# Reshaping a nanobody against a HicB antitoxin

The target is a bacterial HicB family antitoxin from a type II toxin-antitoxin system.

Target sequence, possibly a single domain: MRYKYTAKYTKIPSGYMGQIIEWQEVITEGKSLRECRFLLEDALNEMILAYQQQGKTIPLNDEDIIETLSIEVA

Starting nanobody, numbered sequentially along the chain: EVQLVESGGGVVQPGGSLRLSCVASRIRLSGLMMAWYRQTPGNQRDWLATISTSGFQIYADSVKGRFTVSRDNAKNTVYLQMNSLRPEDTALYYCRDMNPKYWGQGTLVTVSS

This is the structural model for those sequences.
């Protein structure tokens, strides 16, 4: 089964903080972006499995599209 | 055995403030992300705030600007400063470490006139 989620990464003094937008309590930190991404994906998988085992409702992506625009101004 | 003990709850009027404490034993909080949750009867626990090992803070939208999470690693304690309290903030408040996952018994906050 495949679920879609949006991850937000924030640079912090100790490295990076990662959070799942649709499931805000799913948060991790890592010393690098690569480590933070790996740990966030692992935490998300653990939370999905735990909720499935408990029969709880899993938060789902509402199919929003998020885009970053890069604009150069004079 | 690892224990997380919440305290500082009580009865307060709307607009008031409370400071909750979470003290840990047999585990050092300095290496852990810590979080605050609350729960009303018949509902799932709601996440409120998380503080990283370095002190970076993230809040749920419902409490942003009113609540402040902080840590004092020397006292092995995490705090939740709650300001501008509303009746809908009435709940049992819990702290937990994000990894591994321990829960305390909670501290009751009642906001009523």

All structures and binding effects here are model predictions, not experimental findings.

## Step 1: M33L/F56Q/I58W/M98Y

The starting nanobody is our template, and it has no reliable placement on the target, so its contacts are unknown. M33L/F56Q/I58W/M98Y replaces methionines in CDR1 and CDR3 and moves CDR2's aromatic bulk from position 56 to 58. With these installed, the nanobody is predicted to be an inferior binder. Its placement is also uncertain, leaving no contacts to explain the result.

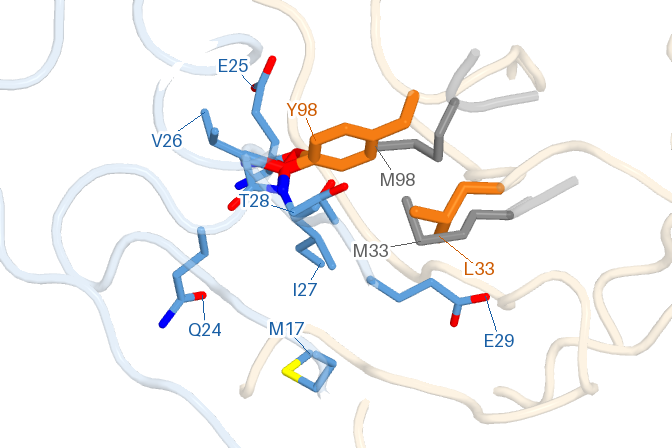
M33L and M98Y, old side chains gray and new ones orange, with target Met17 and Gln24 through Glu29 in blue. Throughout, dashed lines are the polar contacts of just the one model drawn; the text follows the consensus of the predictions, so the two can differ.

## Step 2: T53Q/I58L

In CDR2, T53Q/I58L lengthens a polar side chain and moves an aliphatic branch away from the backbone. The modelled complex shows impaired binding, so the template stays. Without a trustworthy pose, I cannot say why.

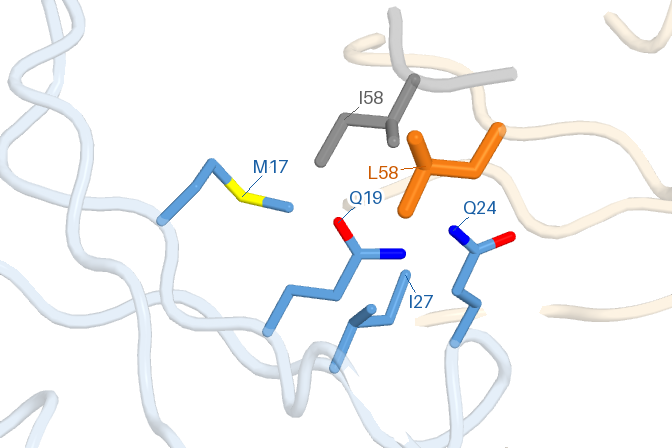
I58L with target Met17, Gln19, Gln24 and Ile27.

## Step 3: M33V/T50E/S54L/F56L

M33V/T50E/S54L/F56L shortens a CDR1 side chain and gives CDR2 an acid and two leucines. The computed result is weaker binding. No dependable interface emerges, and the changes are dropped.

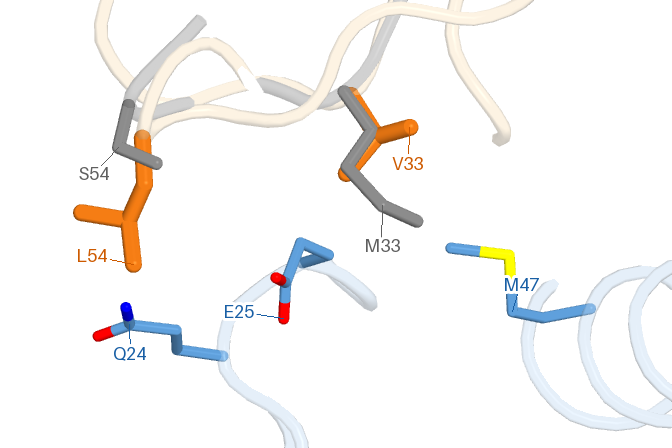
M33V and S54L with target Gln24, Glu25 and Met47, the template superposed on the variant's pose.

## Step 4: S52H/K101L

S52H/K101L puts an imidazole in CDR2 and removes a positive charge from CDR3. Following these changes, predicted binding is reduced, and we keep the template. The geometry remains too uncertain to interpret.

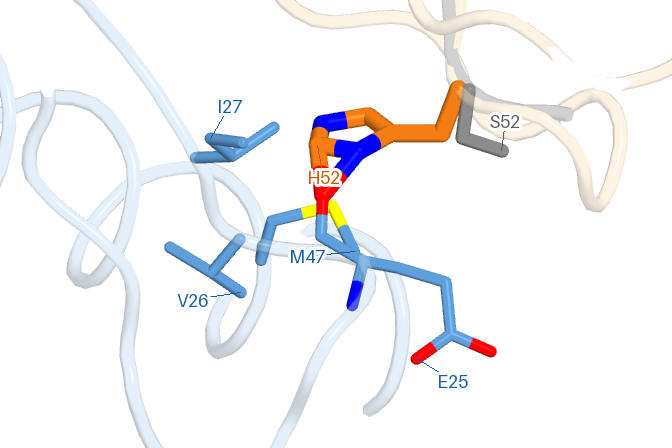
S52H with target Glu25, Val26, Ile27 and Met47, the template superposed on the variant's pose.

## Step 5: M33G/I58E

M33G/I58E removes a CDR1 side chain and makes a hydrophobic CDR2 position acidic. The modelled association seems to deteriorate, and neither change is kept. Losing nonpolar surface could matter, but there is no credible pose to check that against.

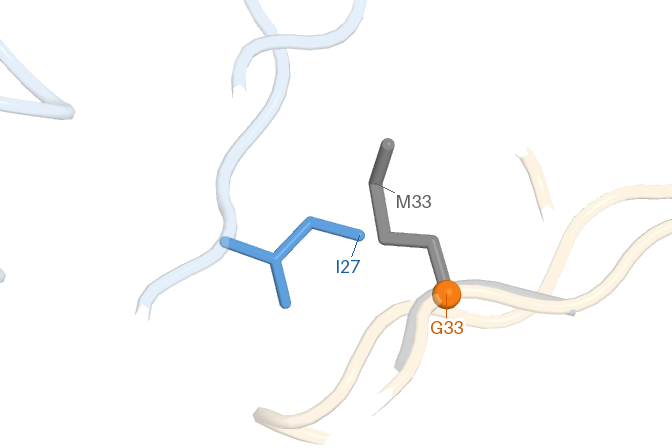
M33G with target Ile27, the template superposed on the variant's pose.

## Step 6: S52E/S54A/F56L/I58T

S52E/S54A/F56L/I58T stays within CDR2, adding a charge, removing a ring and shifting a hydroxyl from position 54 to 58. With these installed, we expect a poorer binder, so the template stands. Again the placement is unresolved and offers no explanation.

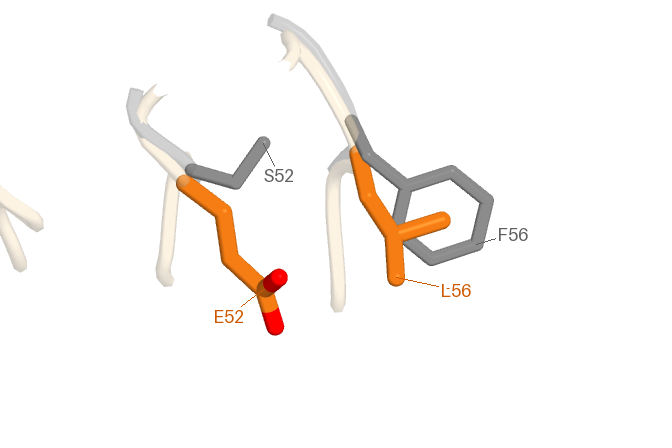
F56L and S52E, the template superposed on the variant's pose, with no target residue near enough to draw.

## Step 7: I58V/K101R

I58V/K101R trims one carbon from a CDR2 side chain and exchanges one basic residue for another in CDR3. Neither old residue has contacts we can assign. The predicted complex shows improved binding, and this becomes the template.

We now have a readable pose. Binder Val58 sits against target Met17 and Ile27, two hydrophobic strand residues, while binder Arg101 makes no persistent contact. That suggests valine fits this patch well, although the two changes are not tested separately.

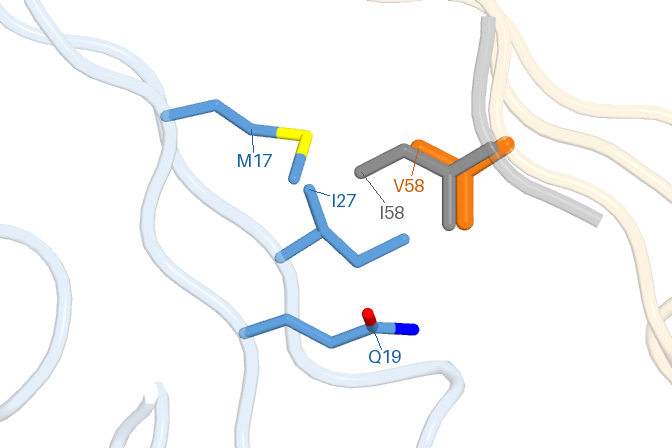
I58V with target Met17, Gln19 and Ile27.

## Step 8: S52L/F56W

S52L/F56W enlarges two CDR2 residues. In the template, Ser52 only grazes target Glu29, and Phe56 rests on target Ile12 and Met17. Computed binding is far tighter, and both changes go forward.

Binder Leu52 now packs against target Met17 and Glu29, while Trp56 lies on the target's loop residues Ile12 and Pro13. A hydrogen bond from binder Ser54 to target Ser14 is lost. Extra buried nonpolar surface probably outweighs that loss, with leucine covering the methionine and the glutamate's aliphatic stem, but the gain belongs to the pair.

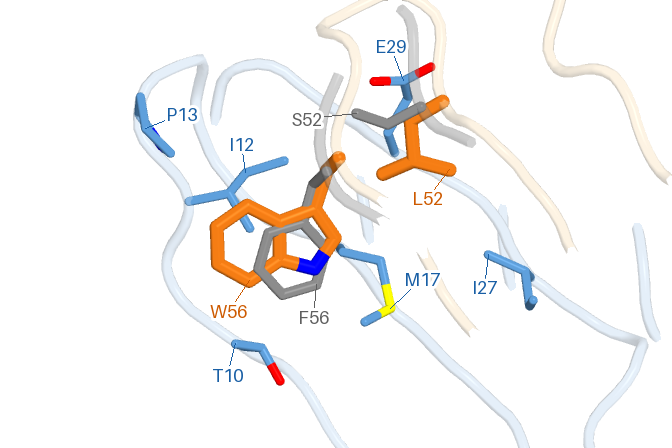
F56W and S52L with target Ile12, Pro13, Met17, Ile27 and Glu29.

## Step 9: L52E/V58P

L52E/V58P replaces binder Leu52, which covers target Met17 and Glu29, and Val58, which in this template contacts target Ile27. Predicted binding is sharply reduced, and the template stays. The variant cannot be placed reliably. A carboxylate beside target Glu29 should be repelled, and proline may distort the CDR2 backbone; either could be responsible.

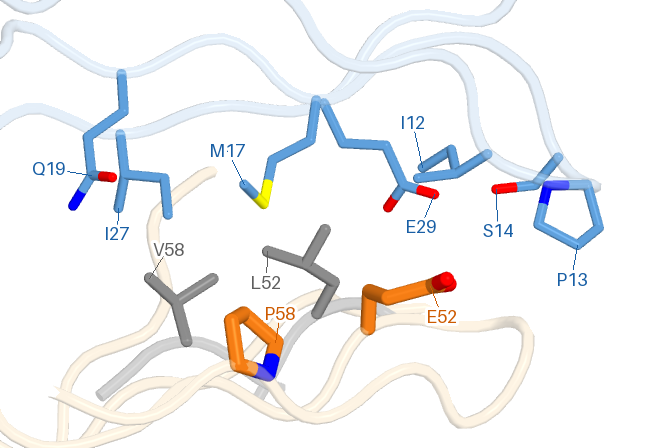
L52E and V58P with target Ile12, Met17, Ile27 and Glu29.

## Step 10: L32R/T53S/W56T/V58L

L32R/T53S/W56T/V58L alters binder Leu32, a CDR1 residue without lasting contacts, and three CDR2 residues. Thr53 hydrogen-bonds to and packs against target Glu29, Trp56 covers target Ile12 and Pro13, and Val58 meets target Ile27. The modelled association seems to worsen, so the set is dropped.

Binder Arg32 stays unengaged, Ser53 keeps the hydrogen bonds without the packing, and Leu58 reaches target Met17 as well as Ile27. Thr56 only skims target Ile12 and Met17, making the lost aromatic surface my main suspect.

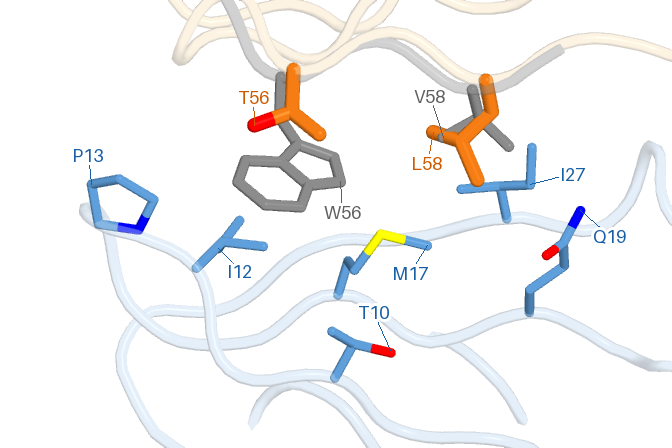
V58L and W56T with target Ile12, Pro13, Met17 and Ile27.

## Step 11: M33F/S54A/V58A/R96S

M33F/S54A/V58A/R96S involves all three CDRs. Binder Met33 lies along target Ile27, Thr28 and Glu29, and Val58 also meets Ile27. Binder Ser54 brushes target Ile12, Ser14 and Glu29, as Arg96 does target Glu25. With these changes installed, the predicted binder is inferior, and we keep the template.

Phe33 retains target Thr28 and Glu29 but loses Ile27, and Ala58 scarcely reaches target Gln19 and Ile27. Ala54 grazes only target Ser14, Ser96 has no stable partner, and binder Thr53 loses its packing against Glu29. Thinner coverage of Ile27 plausibly outweighs the new contacts of binder Gln44 with target Lys56 and binder Trp56 with target Met17.

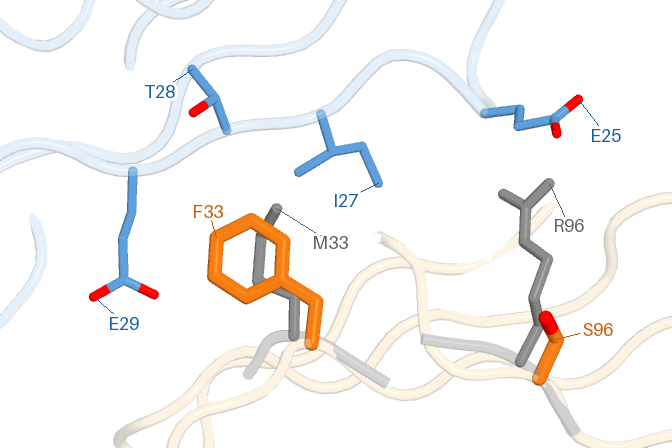
M33F and R96S with target Glu25, Ile27, Thr28 and Glu29.

## Step 12: T50S/L52F/V58G/R96H

T50S/L52F/V58G/R96H shrinks binder Thr50 and Val58, both against target Ile27. It also puts rings in place of Leu52, on target Met17 and Glu29, and Arg96, just touching target Glu25. The calculation gives much weaker binding, and nothing is kept. No convincing pose remains, so I can only infer that uncovering Ile27, crowding binder position 52, or both are costly.

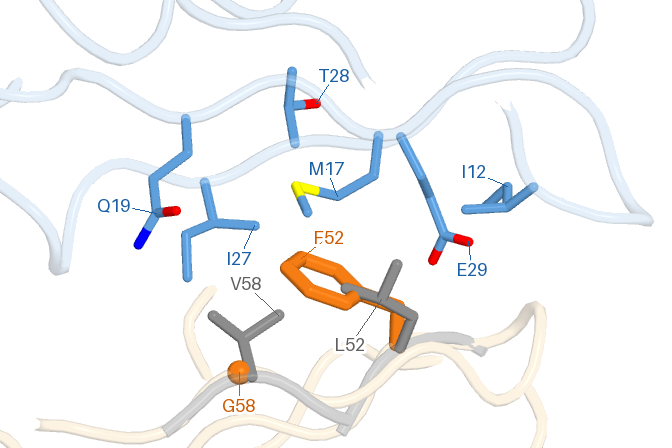
L52F and V58G with target Met17, Ile27 and Glu29, the variant superposed on the template's pose.

## Step 13: L52F/S54N

L52F/S54N enlarges binder Leu52, seated on target Met17 and Glu29, and Ser54, lightly touching target Ile12, Ser14 and Glu29. The modelled complex shows severely impaired binding, so the template stands. The pose is again undefined, this time with binder Thr50 and Val58 intact. A rigid ring may not fit where leucine does, although Asn54 could contribute.

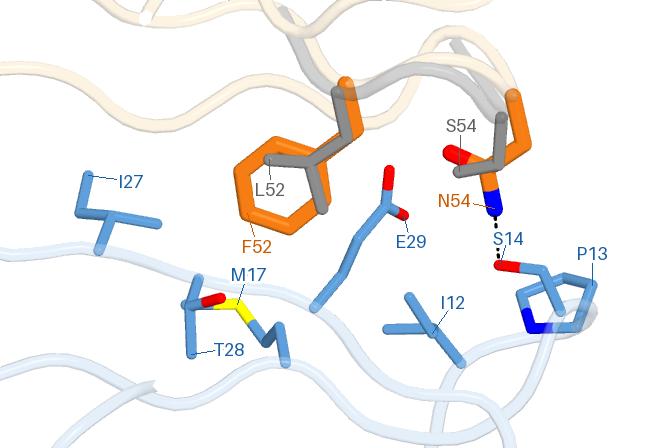
L52F and S54N with target Ile12, Ser14, Met17 and Glu29.

## Step 14: L52Q/T53I

L52Q/T53I reverses the polarity of two binder neighbours: Leu52, against target Met17 and Glu29, and Thr53, hydrogen-bonded to that glutamate. Following this exchange, predicted binding is greatly reduced, and it is discarded. The new contacts cannot be read. Presumably an amide suits Met17 less well than leucine, and isoleucine has no hydroxyl to offer Glu29.

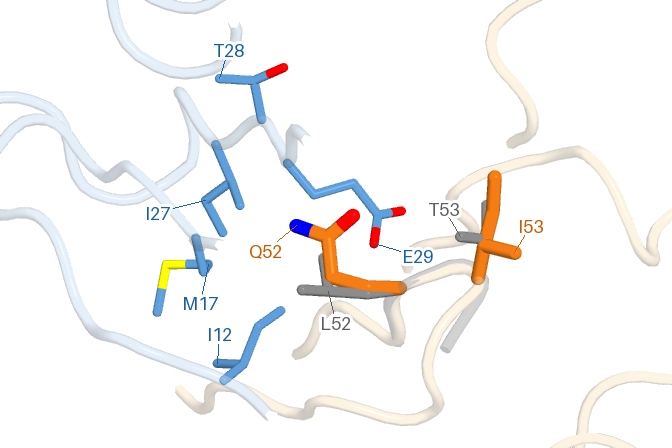
L52Q and T53I with target Met17, Thr28 and Glu29, the variant superposed on the template's pose.

## Step 15: L29I/W56Y

L29I/W56Y changes binder Leu29 in CDR1, which has no consistent target contact, and Trp56, which covers target Ile12 and Pro13. The modelled association seems to hold about level, and the template is retained. Binder Ile29 remains unengaged, while Tyr56 keeps Ile12 and gives up Pro13. A smaller aromatic apparently suffices here.

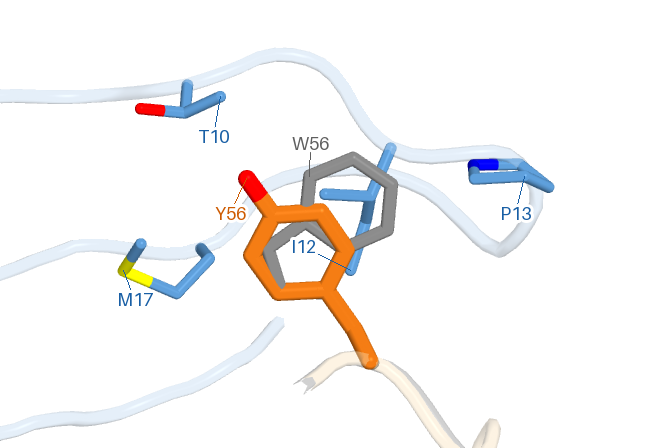
W56Y with target Thr10, Ile12, Pro13 and Met17.

## Step 16: M33Q/W56F/V58W/R101V

M33Q/W56F/V58W/R101V replaces binder Met33, along target Ile27 to Glu29; Trp56, on target Ile12 and Pro13; Val58, on target Ile27; and the unengaged Arg101. With these installed, a far poorer binder is predicted, and the template stays. There is no reliable pose to inspect. Tryptophan may be too large at position 58, and glutamine too polar at 33, but neither is isolated.

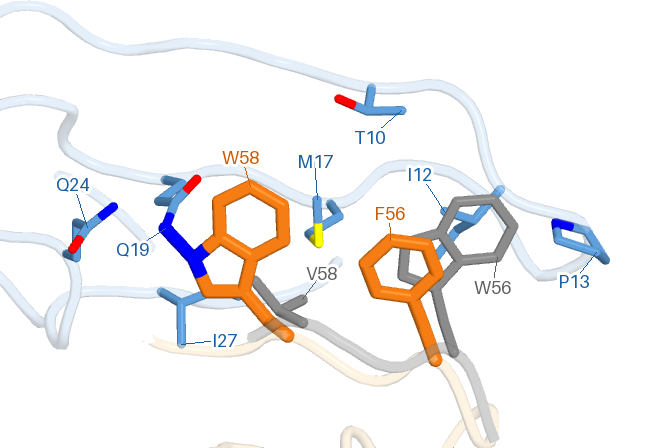
V58W and W56F with target Ile12, Pro13, Met17, Gln19 and Ile27.

## Step 17: T53S/S54G/W56Y/P100D

T53S/S54G/W56Y/P100D trims three CDR2 residues and puts an acid at CDR3's Pro100, which has no regular target partner. Binder Thr53 hydrogen-bonds to and leans on target Glu29, Ser54 brushes target Ile12, Ser14 and Glu29, and Trp56 covers target Ile12 and Pro13. The predicted complex shows improved binding, and all four changes enter the template.

Ser53 loses the packing but preserves the backbone and side-chain hydrogen bonds to Glu29, which Gly54 just grazes. Tyr56 contacts target Ile12 and Met17, while Asp100 makes no sustained contact. Since W56Y accompanies a neutral result in step 15, context probably matters. Glycine might let the loop settle and bring tyrosine onto Met17, but no single change can claim the gain.

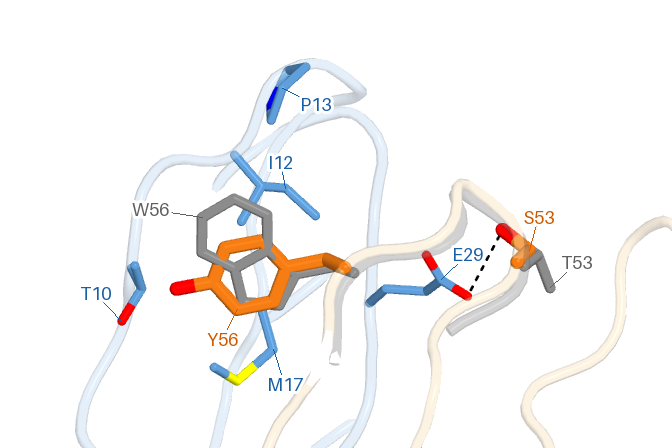
W56Y and T53S with target Ile12, Pro13, Met17 and Glu29.

## Step 18: L52W/S53R/Y56F/R101D

L52W/S53R/Y56F/R101D enlarges binder Leu52, on target Met17 and Glu29, and Ser53, bonded to Glu29. It also removes the hydroxyl of Tyr56, on target Ile12 and Met17, and reverses the charge of Arg101, now brushing target Met47. Computed binding is drastically reduced, and the set is dropped.

The placement becomes uncertain. Arginine could in principle pair with Glu29, but I suspect that bulk at binder positions 52 and 53 prevents the close approach the hydrogen bonds need.

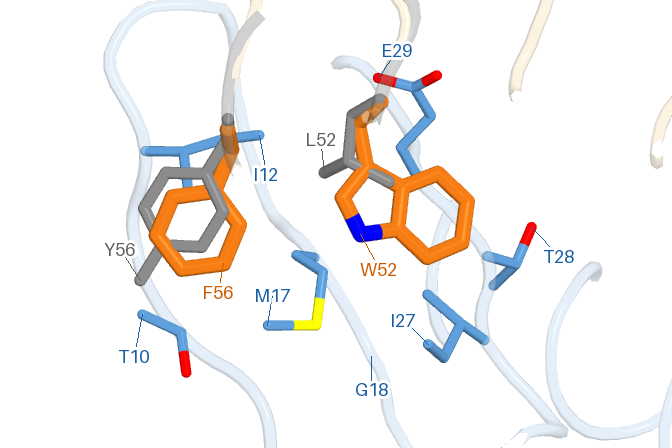
L52W and Y56F with target Ile12, Met17, Ile27 and Glu29, the variant superposed on the template's pose.

## Step 19: T50W/Y56Q

T50W/Y56Q puts a large ring at binder Thr50, against target Ile27, and removes one at Tyr56, against target Ile12 and Met17. The modelled association seems to deteriorate badly, so the template stays.

The nanobody adopts a different pose, with Trp50 hydrogen-bonding to the backbone of target Glu25 and Gln56 finding no lasting partner. The indole probably cannot fit in threonine's space, while glutamine gives up the aromatic packing.

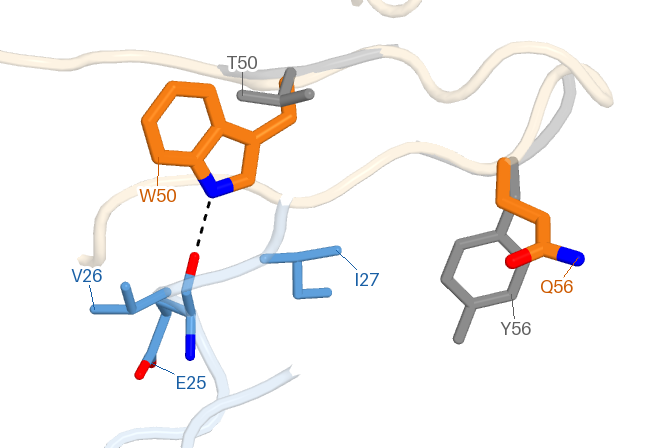
T50W and Y56Q with target Glu25, Val26 and Ile27, the template superposed on the variant's pose.

## The final design and what the target wants

The best design is the one from step 17, carrying S52L/T53S/S54G/F56Y/I58V/P100D/K101R. It is predicted to bind far better than the start, with moderate confidence in the interface.

Final sequence: EVQLVESGGGVVQPGGSLRLSCVASRIRLSGLMMAWYRQTPGNQRDWLATILSGGYQVYADSVKGRFTVSRDNAKNTVYLQMNSLRPEDTALYYCRDMNDRYWGQGTLVTVSS

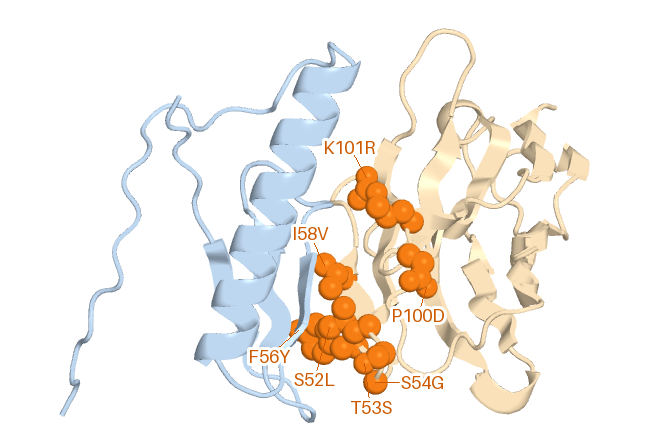
The whole final complex, target pale blue and binder pale orange, with side chains that differ from the start as orange spheres.

The predictions favor a binder whose CDR2 covers the hydrophobic surface of target Ile12, Met17 and Ile27 while hydrogen-bonding to target Glu29. On the binder, that means leucine at 52, a small hydroxyl residue at 53, tyrosine or tryptophan at 56, and compact side chains such as Thr50 and Val58 against target Ile27. Flexible Met33 in CDR1 follows the target strand from Ile27 to Glu29.

The binder's framework contributes too, though it is never varied. Tyr37 hydrogen-bonds to and packs against target Glu25, Trp47 covers target Gln24, Glu25 and Ile27, and Gln44 meets target Lys56.

Because every step combines changes, the cautions are inferences. The predictions disfavor polar, acidic or aromatic replacements for binder Leu52, bulky residues at 53, nonaromatic polar residues at 56, and either very large or very small side chains around target Ile27. They favor closely fitted nonpolar packing that leaves the hydrogen bonds to target Glu29 intact.